# Changing a minibinder against protoporphyrinogen oxidase

The target was protoporphyrinogen oxidase from Methanoregulaceae: MDILPLYSLLLSIFEKGTVMSPRILVAYASVHGSTAGVAEAIGKALQIEGYSVDIAPMKTVSSPGDYDSIVIGAPVYMGKVVGDVKKFVVKHRDALARVPVAAFCIGVAPLGKDPGDVDTIMNIFRTALAPLEPVDVTMFAGKIDMEKLPFMHKWIWKKMDGPVGDFRDWEAIGVWARELPRKLGISAEP

The starting design was a helical minibinder of 66 residues: MTYEEYNKLLMEAFENKDADKYREVRDEYAKELLEKSEEDEDDKEAEELYFYLFSDVDIMILKNLQ

The predicted pose of the binder on its target:
């Protein structure tokens, strides 16, 4: 009698410890909060689907090799990629080569009228990730946050009567995040 | 250049509607900030300011000057 309840408890604990959700890292480079907010939305969408997800700034990541797959996010503005992305890829080259990687970038090209601008920016982003070959790369629009701007940028923006707001498409971000497990070749359920 | 010098030069470029000068001032300061942040990874202020210079707002300002 007493042994059967204990045996069932031990089996339950053992099964949880043996059947683990794939571990996903969402590593981002951002100081504006726009990329960080997208990274958080992706991570939460994956957590809701049953994955174990860590969301962290690239600078704070020490052991990406502990994950089954990795999502990299960064802003790309005016054809430039933040140096943190290159540092991250160089520092963790061997670990990143051993797991499937997906990537997203944030910028203004999706808000424009020329679809070729998005392709151009994504090619720059892929080049910055080399020799890493992500299974998927996408681009999302960002937000314009006055509180984060340098003084003269705020002053000029007000003089221009510039728009302020969040242009992030949370539905599109959520759709992309839910498609990631298939693209990464992972499943939360055995 | 200093943050105060940057702001002064940027305002002059904007008031003169000089997109080329605006771009030159921004790029020179951004280059200095990037070098500074690469020399000291704990210099979060330089890193943050670098990314503000390439924000969505900056891109729209440049489009307005052209």

The target site included loops carrying Val31, His32 and Val76 through Lys80, a stretch around Val108, and a largely hydrophobic helical region from Phe151 to Met160. All structures and binding effects here are model predictions, not experimental findings.

Each candidate was built from the best design so far, the incumbent, and compared with it. Every changed residue belongs to the binder. The first incumbent was the starting design, which the model could not place on the target with confidence.

## Leu49 to Val, Phe54 to Val, Ile61 to Asp

The candidate with valine in place of both Leu49 and Phe54, and aspartate in place of Ile61, was dropped, with weaker predicted binding. It shrank hydrophobic side chains in helix 3 and put a charge in helix 4. Neither design had a dependable pose, so contacts could not explain the loss.

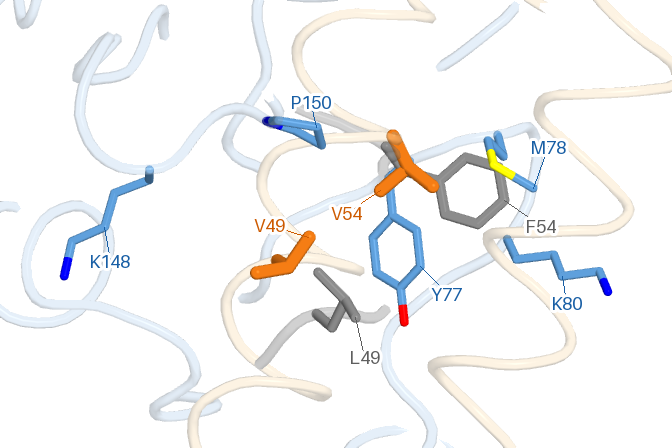
Val49 and Val54 with target Tyr77, Met78 and Pro150, showing old side chains in gray, new ones in orange and target residues in blue. Dashes in these pictures mark polar contacts in a single prediction; a bond that most other predictions lack is treated as absent in the text.

## Ser55 to Glu, Asp56 to Ser, Asn64 to Ile

Glutamate in place of Ser55, serine in place of Asp56 and isoleucine in place of Asn64 were predicted to destabilize binding. A negative charge moved from helix 4 into the preceding loop, and the pose stayed uncertain.

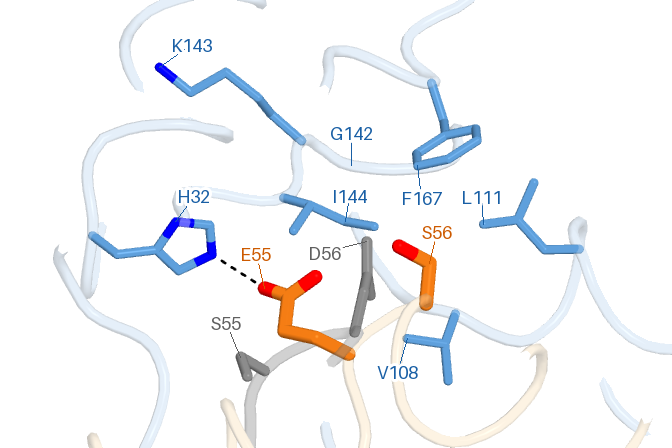
The changes to Glu55 and Ser56, with target His32, Val108 and Leu111.

## Arg26 to Tyr, Asp58 to Glu, Leu62 to Val

Per the model, tyrosine in place of Arg26, glutamate in place of Asp58 and valine in place of Leu62 probably left affinity about the same. Helix 2 lost a positive charge, while both helix 4 changes were conservative. No clear interface emerged, and the incumbent stayed.

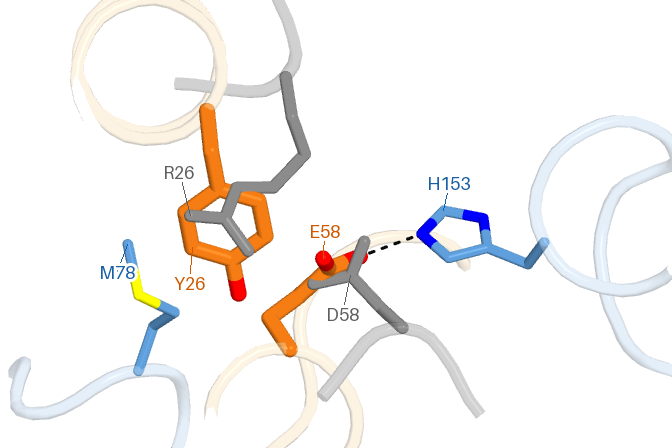
The changes to Tyr26 and Glu58, with target Met78 and His153.

## Phe14 to Asn, Tyr22 to Asn, Asp56 to Tyr

The candidate with asparagine in place of both Phe14 and Tyr22, and tyrosine in place of Asp56, was set aside for poorer predicted binding. Helices 1 and 2 each lost an aromatic ring and helix 4 gained one, with no settled pose to show which mattered.

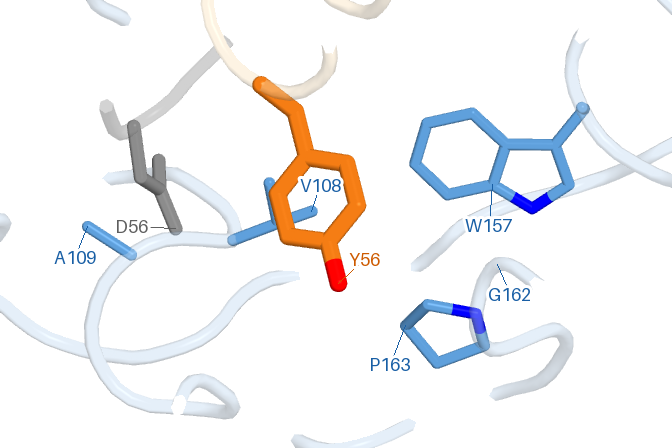
Tyr56 with target Val108, Ala109 and Trp157, the old binder laid onto the new pose.

## Ile61 to Phe

For phenylalanine in place of Ile61, the computed verdict was destabilizing for binding. This lone change suggested that helix 4 favored a branched aliphatic side chain here over a larger ring, though no reliable contacts showed why.

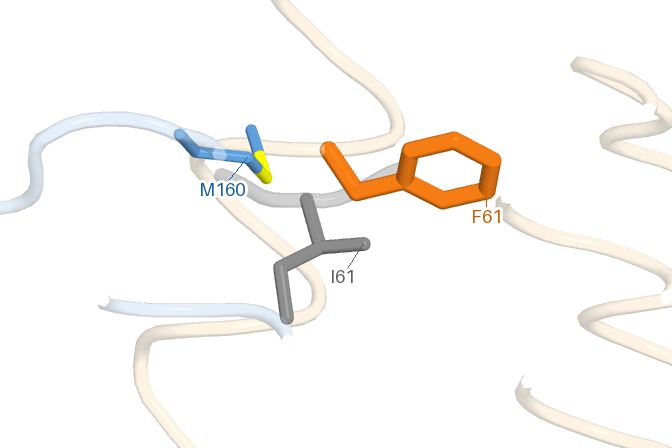
Phe61 with target Met160, the old binder laid onto the new pose.

## Tyr3 to Phe, Tyr52 to Phe, Val57 to Pro

According to the model, phenylalanine in place of both Tyr3 and Tyr52, with proline in place of Val57, probably lowered affinity. Helices 1 and 3 each lost a hydroxyl, and proline may have strained helix 4. The pose remained unresolved.

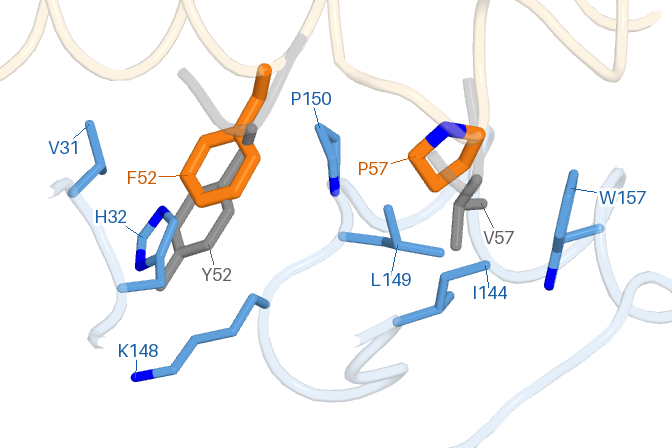
The changes to Phe52 and Pro57, with target Val31, His32, Leu149 and Trp157.

## Tyr52 to His, Ile59 to Val

The candidate with histidine in place of Tyr52 and valine in place of Ile59 brought no predicted gain or loss. Smaller side chains in helices 3 and 4 left the binder without a definite position, and neither was kept.

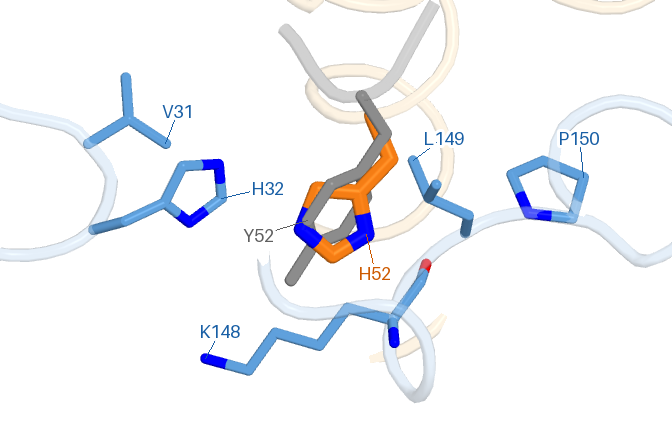
The change to His52, with target Val31, His32 and Pro150.

## Glu41 to Pro

Proline in place of Glu41 was predicted to be neutral for binding. Loops often accommodate proline, but this one, between helices 2 and 3, gained no evident advantage from it. The incumbent held.

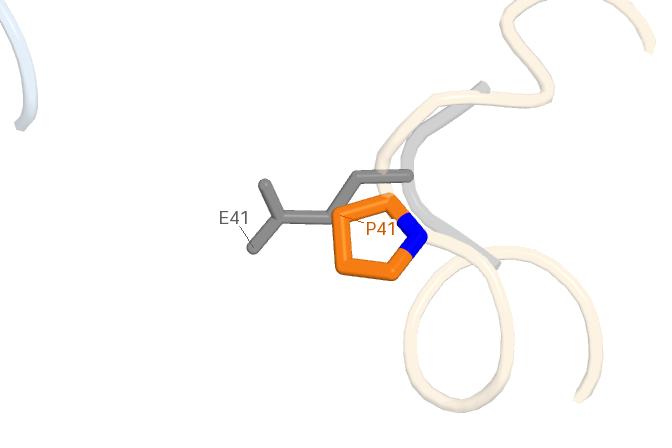
Pro41, with the old binder laid onto the new pose and no target residue near enough to draw.

## Met60 to Leu, Asn64 to Phe

Leucine in place of Met60 and phenylalanine in place of Asn64 probably made little difference to modelled affinity. A more hydrophobic end to helix 4 did not settle the pose, and the changes were left behind.

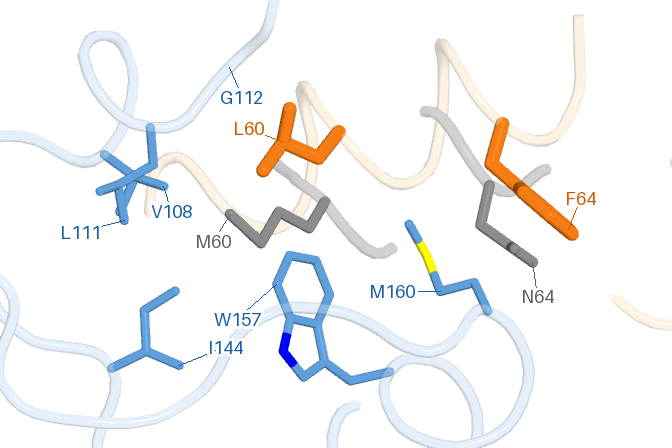
The changes to Leu60 and Phe64, with target Leu111, Trp157 and Met160.

## Asp27 to Glu, Phe54 to Glu, Ile61 to Met

The candidate with glutamate in place of both Asp27 and Phe54, and methionine in place of Ile61, was rejected, with lower predicted affinity. Trading a helix 3 ring for a charge was the sharpest chemical change, but its effect could not be separated from the others.

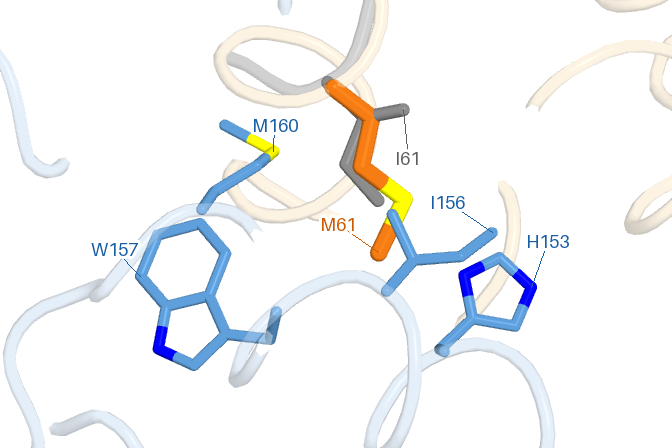
Met61 with target Ile156, Trp157 and Met160, the old binder laid onto the new pose.

## Asp58 to Phe

Phenylalanine in place of Asp58 was computed to destabilize binding. Glutamate had been tolerated here alongside other changes, so this helix 4 position may have preferred a polar side chain. There were no trustworthy contacts to confirm that.

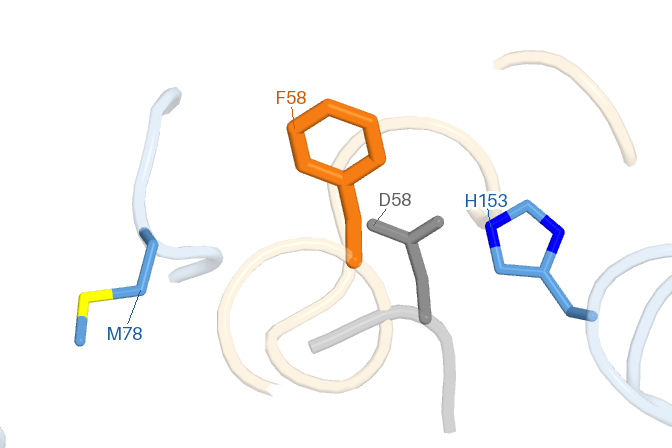
The change to Phe58, with target Met78 and His153.

## Tyr22 to Gly, Tyr52 to Trp

Per the model, glycine in place of Tyr22 and tryptophan in place of Tyr52 probably reduced affinity. Glycine can loosen a helix and tryptophan needs extra room, but the uncertain pose left both explanations open.

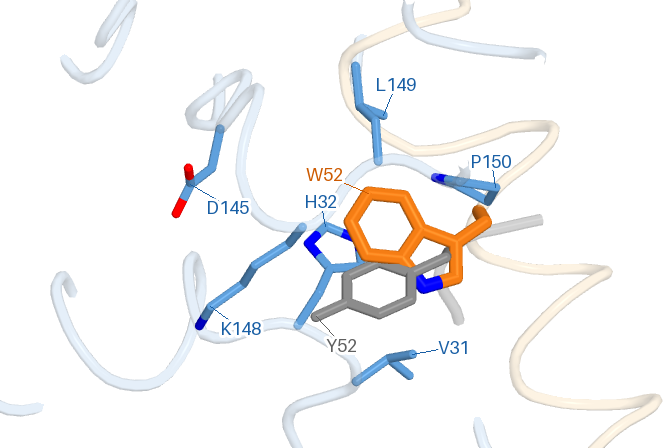
The change to Trp52, with target Val31, His32 and Pro150.

## Tyr22 to Thr, Phe54 to Leu

The candidate with threonine in place of Tyr22 and leucine in place of Phe54 was dropped for weaker predicted binding. It too lacked a clear pose. Every candidate that removed the helix 2 ring at position 22 had now lost, though always with other changes present.

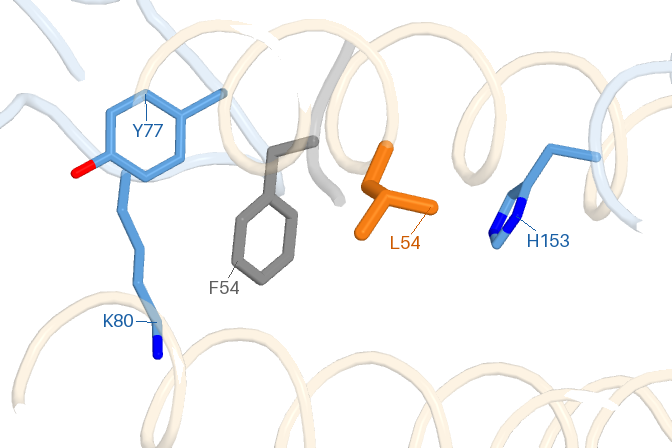
The change to Leu54, with target Tyr77, Lys80 and His153.

## Glu47 to Asn, Val57 to Met, Asp58 to Asn

Asparagine in place of Glu47, methionine in place of Val57 and asparagine in place of Asp58 were predicted to stabilize binding greatly. All were carried into a new incumbent, the first with a confident pose.

In helix 4, Met57 nestled against target Val108, Leu149 and Trp157, while Asn58 only grazed target Met78. Asn47, in helix 3, made no lasting contact with the target. Methionine's long, flexible side chain plausibly reached a hydrophobic patch that valine could not. Removing the negative charges may also have helped, and no candidate separated these effects.

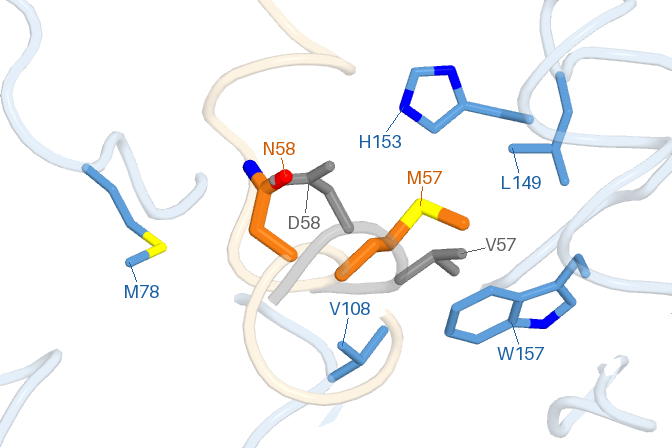
Met57 and Asn58 with target Met78, Val108, Leu149 and Trp157, the old binder laid onto the new pose.

## Asn7 to Asp, Leu10 to Ala, Phe54 to Thr

According to the model, aspartate in place of Asn7, alanine in place of Leu10 and threonine in place of Phe54 probably lowered affinity by a large margin. The incumbent stayed.

In helix 1, Asn7 and Leu10 had rested on target Met152. Their replacements still did, and Asp7 added a hydrogen bond to its backbone. In helix 3, Phe54 had packed against target Met78 and shared a backbone hydrogen bond with it, whereas Thr54 merely brushed target Tyr77 and Met78.

Helix 1 gained further contacts with target Phe151, Met152 and Trp155, but binder Tyr52 lost its packing on target His153, as did binder Asp56 on target Val76. The binder may have shifted toward helix 1 at the expense of the central interface.

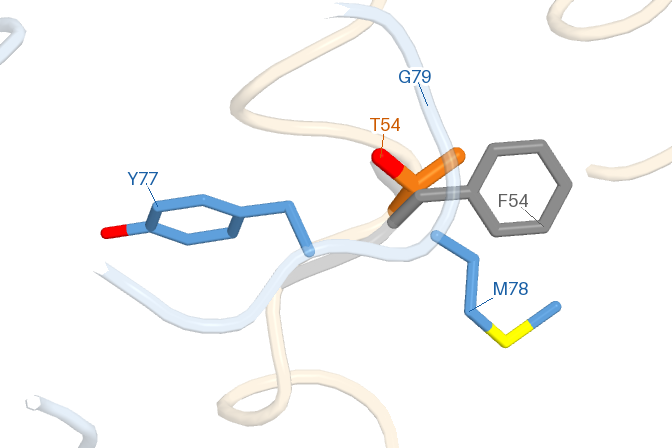
The change to Thr54, with target Tyr77, Met78 and Gly79.

## Phe54 to Thr

The candidate with threonine in place of Phe54 alone was a keeper, predicted to bind better, and became the incumbent. Thr54 gave up the ring's packing on target Met78 but preserved the backbone hydrogen bond. Binder Glu48 also came to rest against target His32.

The ring was evidently dispensable in this pose, although the contacts did not fully explain the gain. Valine, glutamate and leucine had appeared here only in losing combinations on the starting design, so they offered no clean comparison. The previous candidate's large loss now pointed to Asp7, Ala10 or their interplay with Thr54.

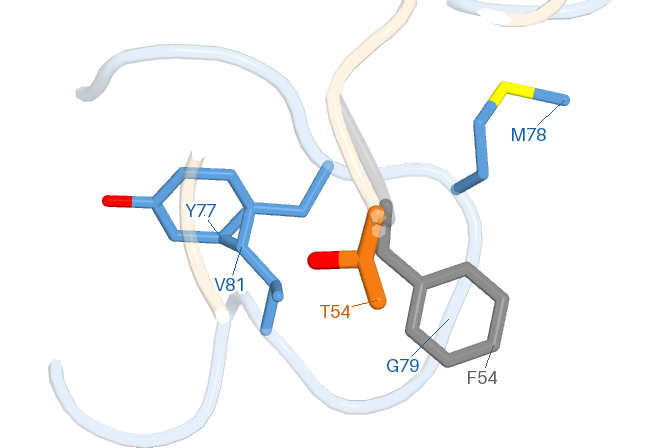
The change to Thr54, with target Tyr77, Met78, Gly79 and Val81.

## Ser37 to Ile, Phe51 to Tyr

For isoleucine in place of Ser37 and tyrosine in place of Phe51, the computed verdict was stabilizing for binding, and both were kept. Ser37, in helix 2, had made no persistent target contact, but Ile37 packed against target Val82. In helix 3, Tyr51 sat against target Val31, Pro75 and Tyr77, just as phenylalanine had.

Binder Tyr50 also reached target Val82, and the binder's loop engaged target Lys87 through packing by Glu41 and a salt bridge from Asp42. Glu48 lost its packing on target His32, though it formed a hydrogen bond with that residue in this design. Isoleucine plausibly extended the hydrophobic interface, but neither change was tested alone.

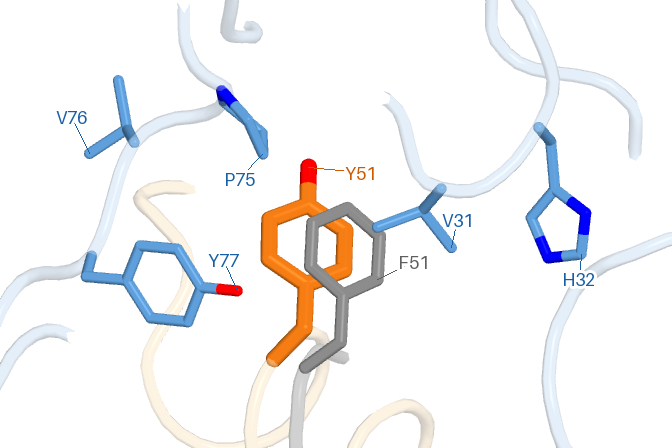
The change to Tyr51, with target Val31, Pro75 and Tyr77.

## The final design

The best design overall carried Ile37, Asn47, Tyr51, Thr54, Met57 and Asn58: MTYEEYNKLLMEAFENKDADKYREVRDEYAKELLEKIEEDEDDKEANELYYYLTSDMNIMILKNLQ

It had a confidently modelled interface and was predicted to bind far better than the starting design.

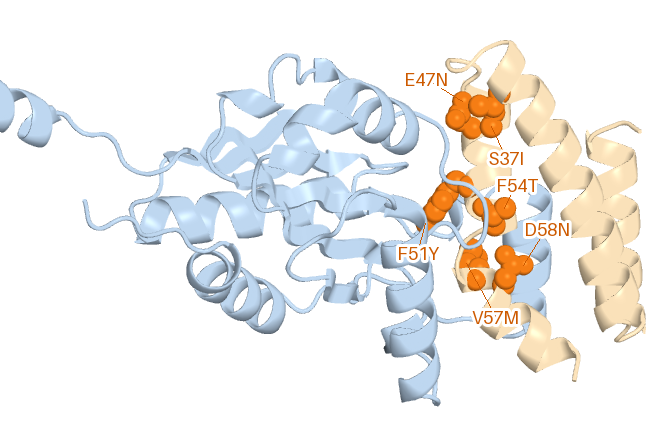
The final complex, with the target in pale blue, the binder in pale orange and side chains that differ from the start as orange spheres.

## What this target wants from a binder

The predictions favored hydrophobic coverage of the target's helical region. Binder Leu10, Met11, Phe14 and Tyr22 covered the stretch from target Phe151 to Met160, while Met57, Met60 and Ile61 gathered around target Trp157. A long, flexible side chain appeared to suit position 57.

For the target's loops, the predictions favored aromatic rings at binder positions 50 to 52, with Tyr52 hydrogen bonding to target His32, and an aliphatic side chain at 37 against target Val82. Polar anchors completed the interface. Binder Thr54 paired backbone to backbone with target Met78, and binder Asp56 bonded to the backbone of target Val108 and Ala109. Salt bridges joined binder Asp42 to target Lys87, and binder Lys63 to target Asp114 and Asp117.

The clearest things to avoid were phenylalanine at 58 or 61, each unfavorable alone in the starting design, and Asp7 together with Ala10. Replacing Tyr22 or Asp56 also looked risky, although those predicted losses always involved other changes.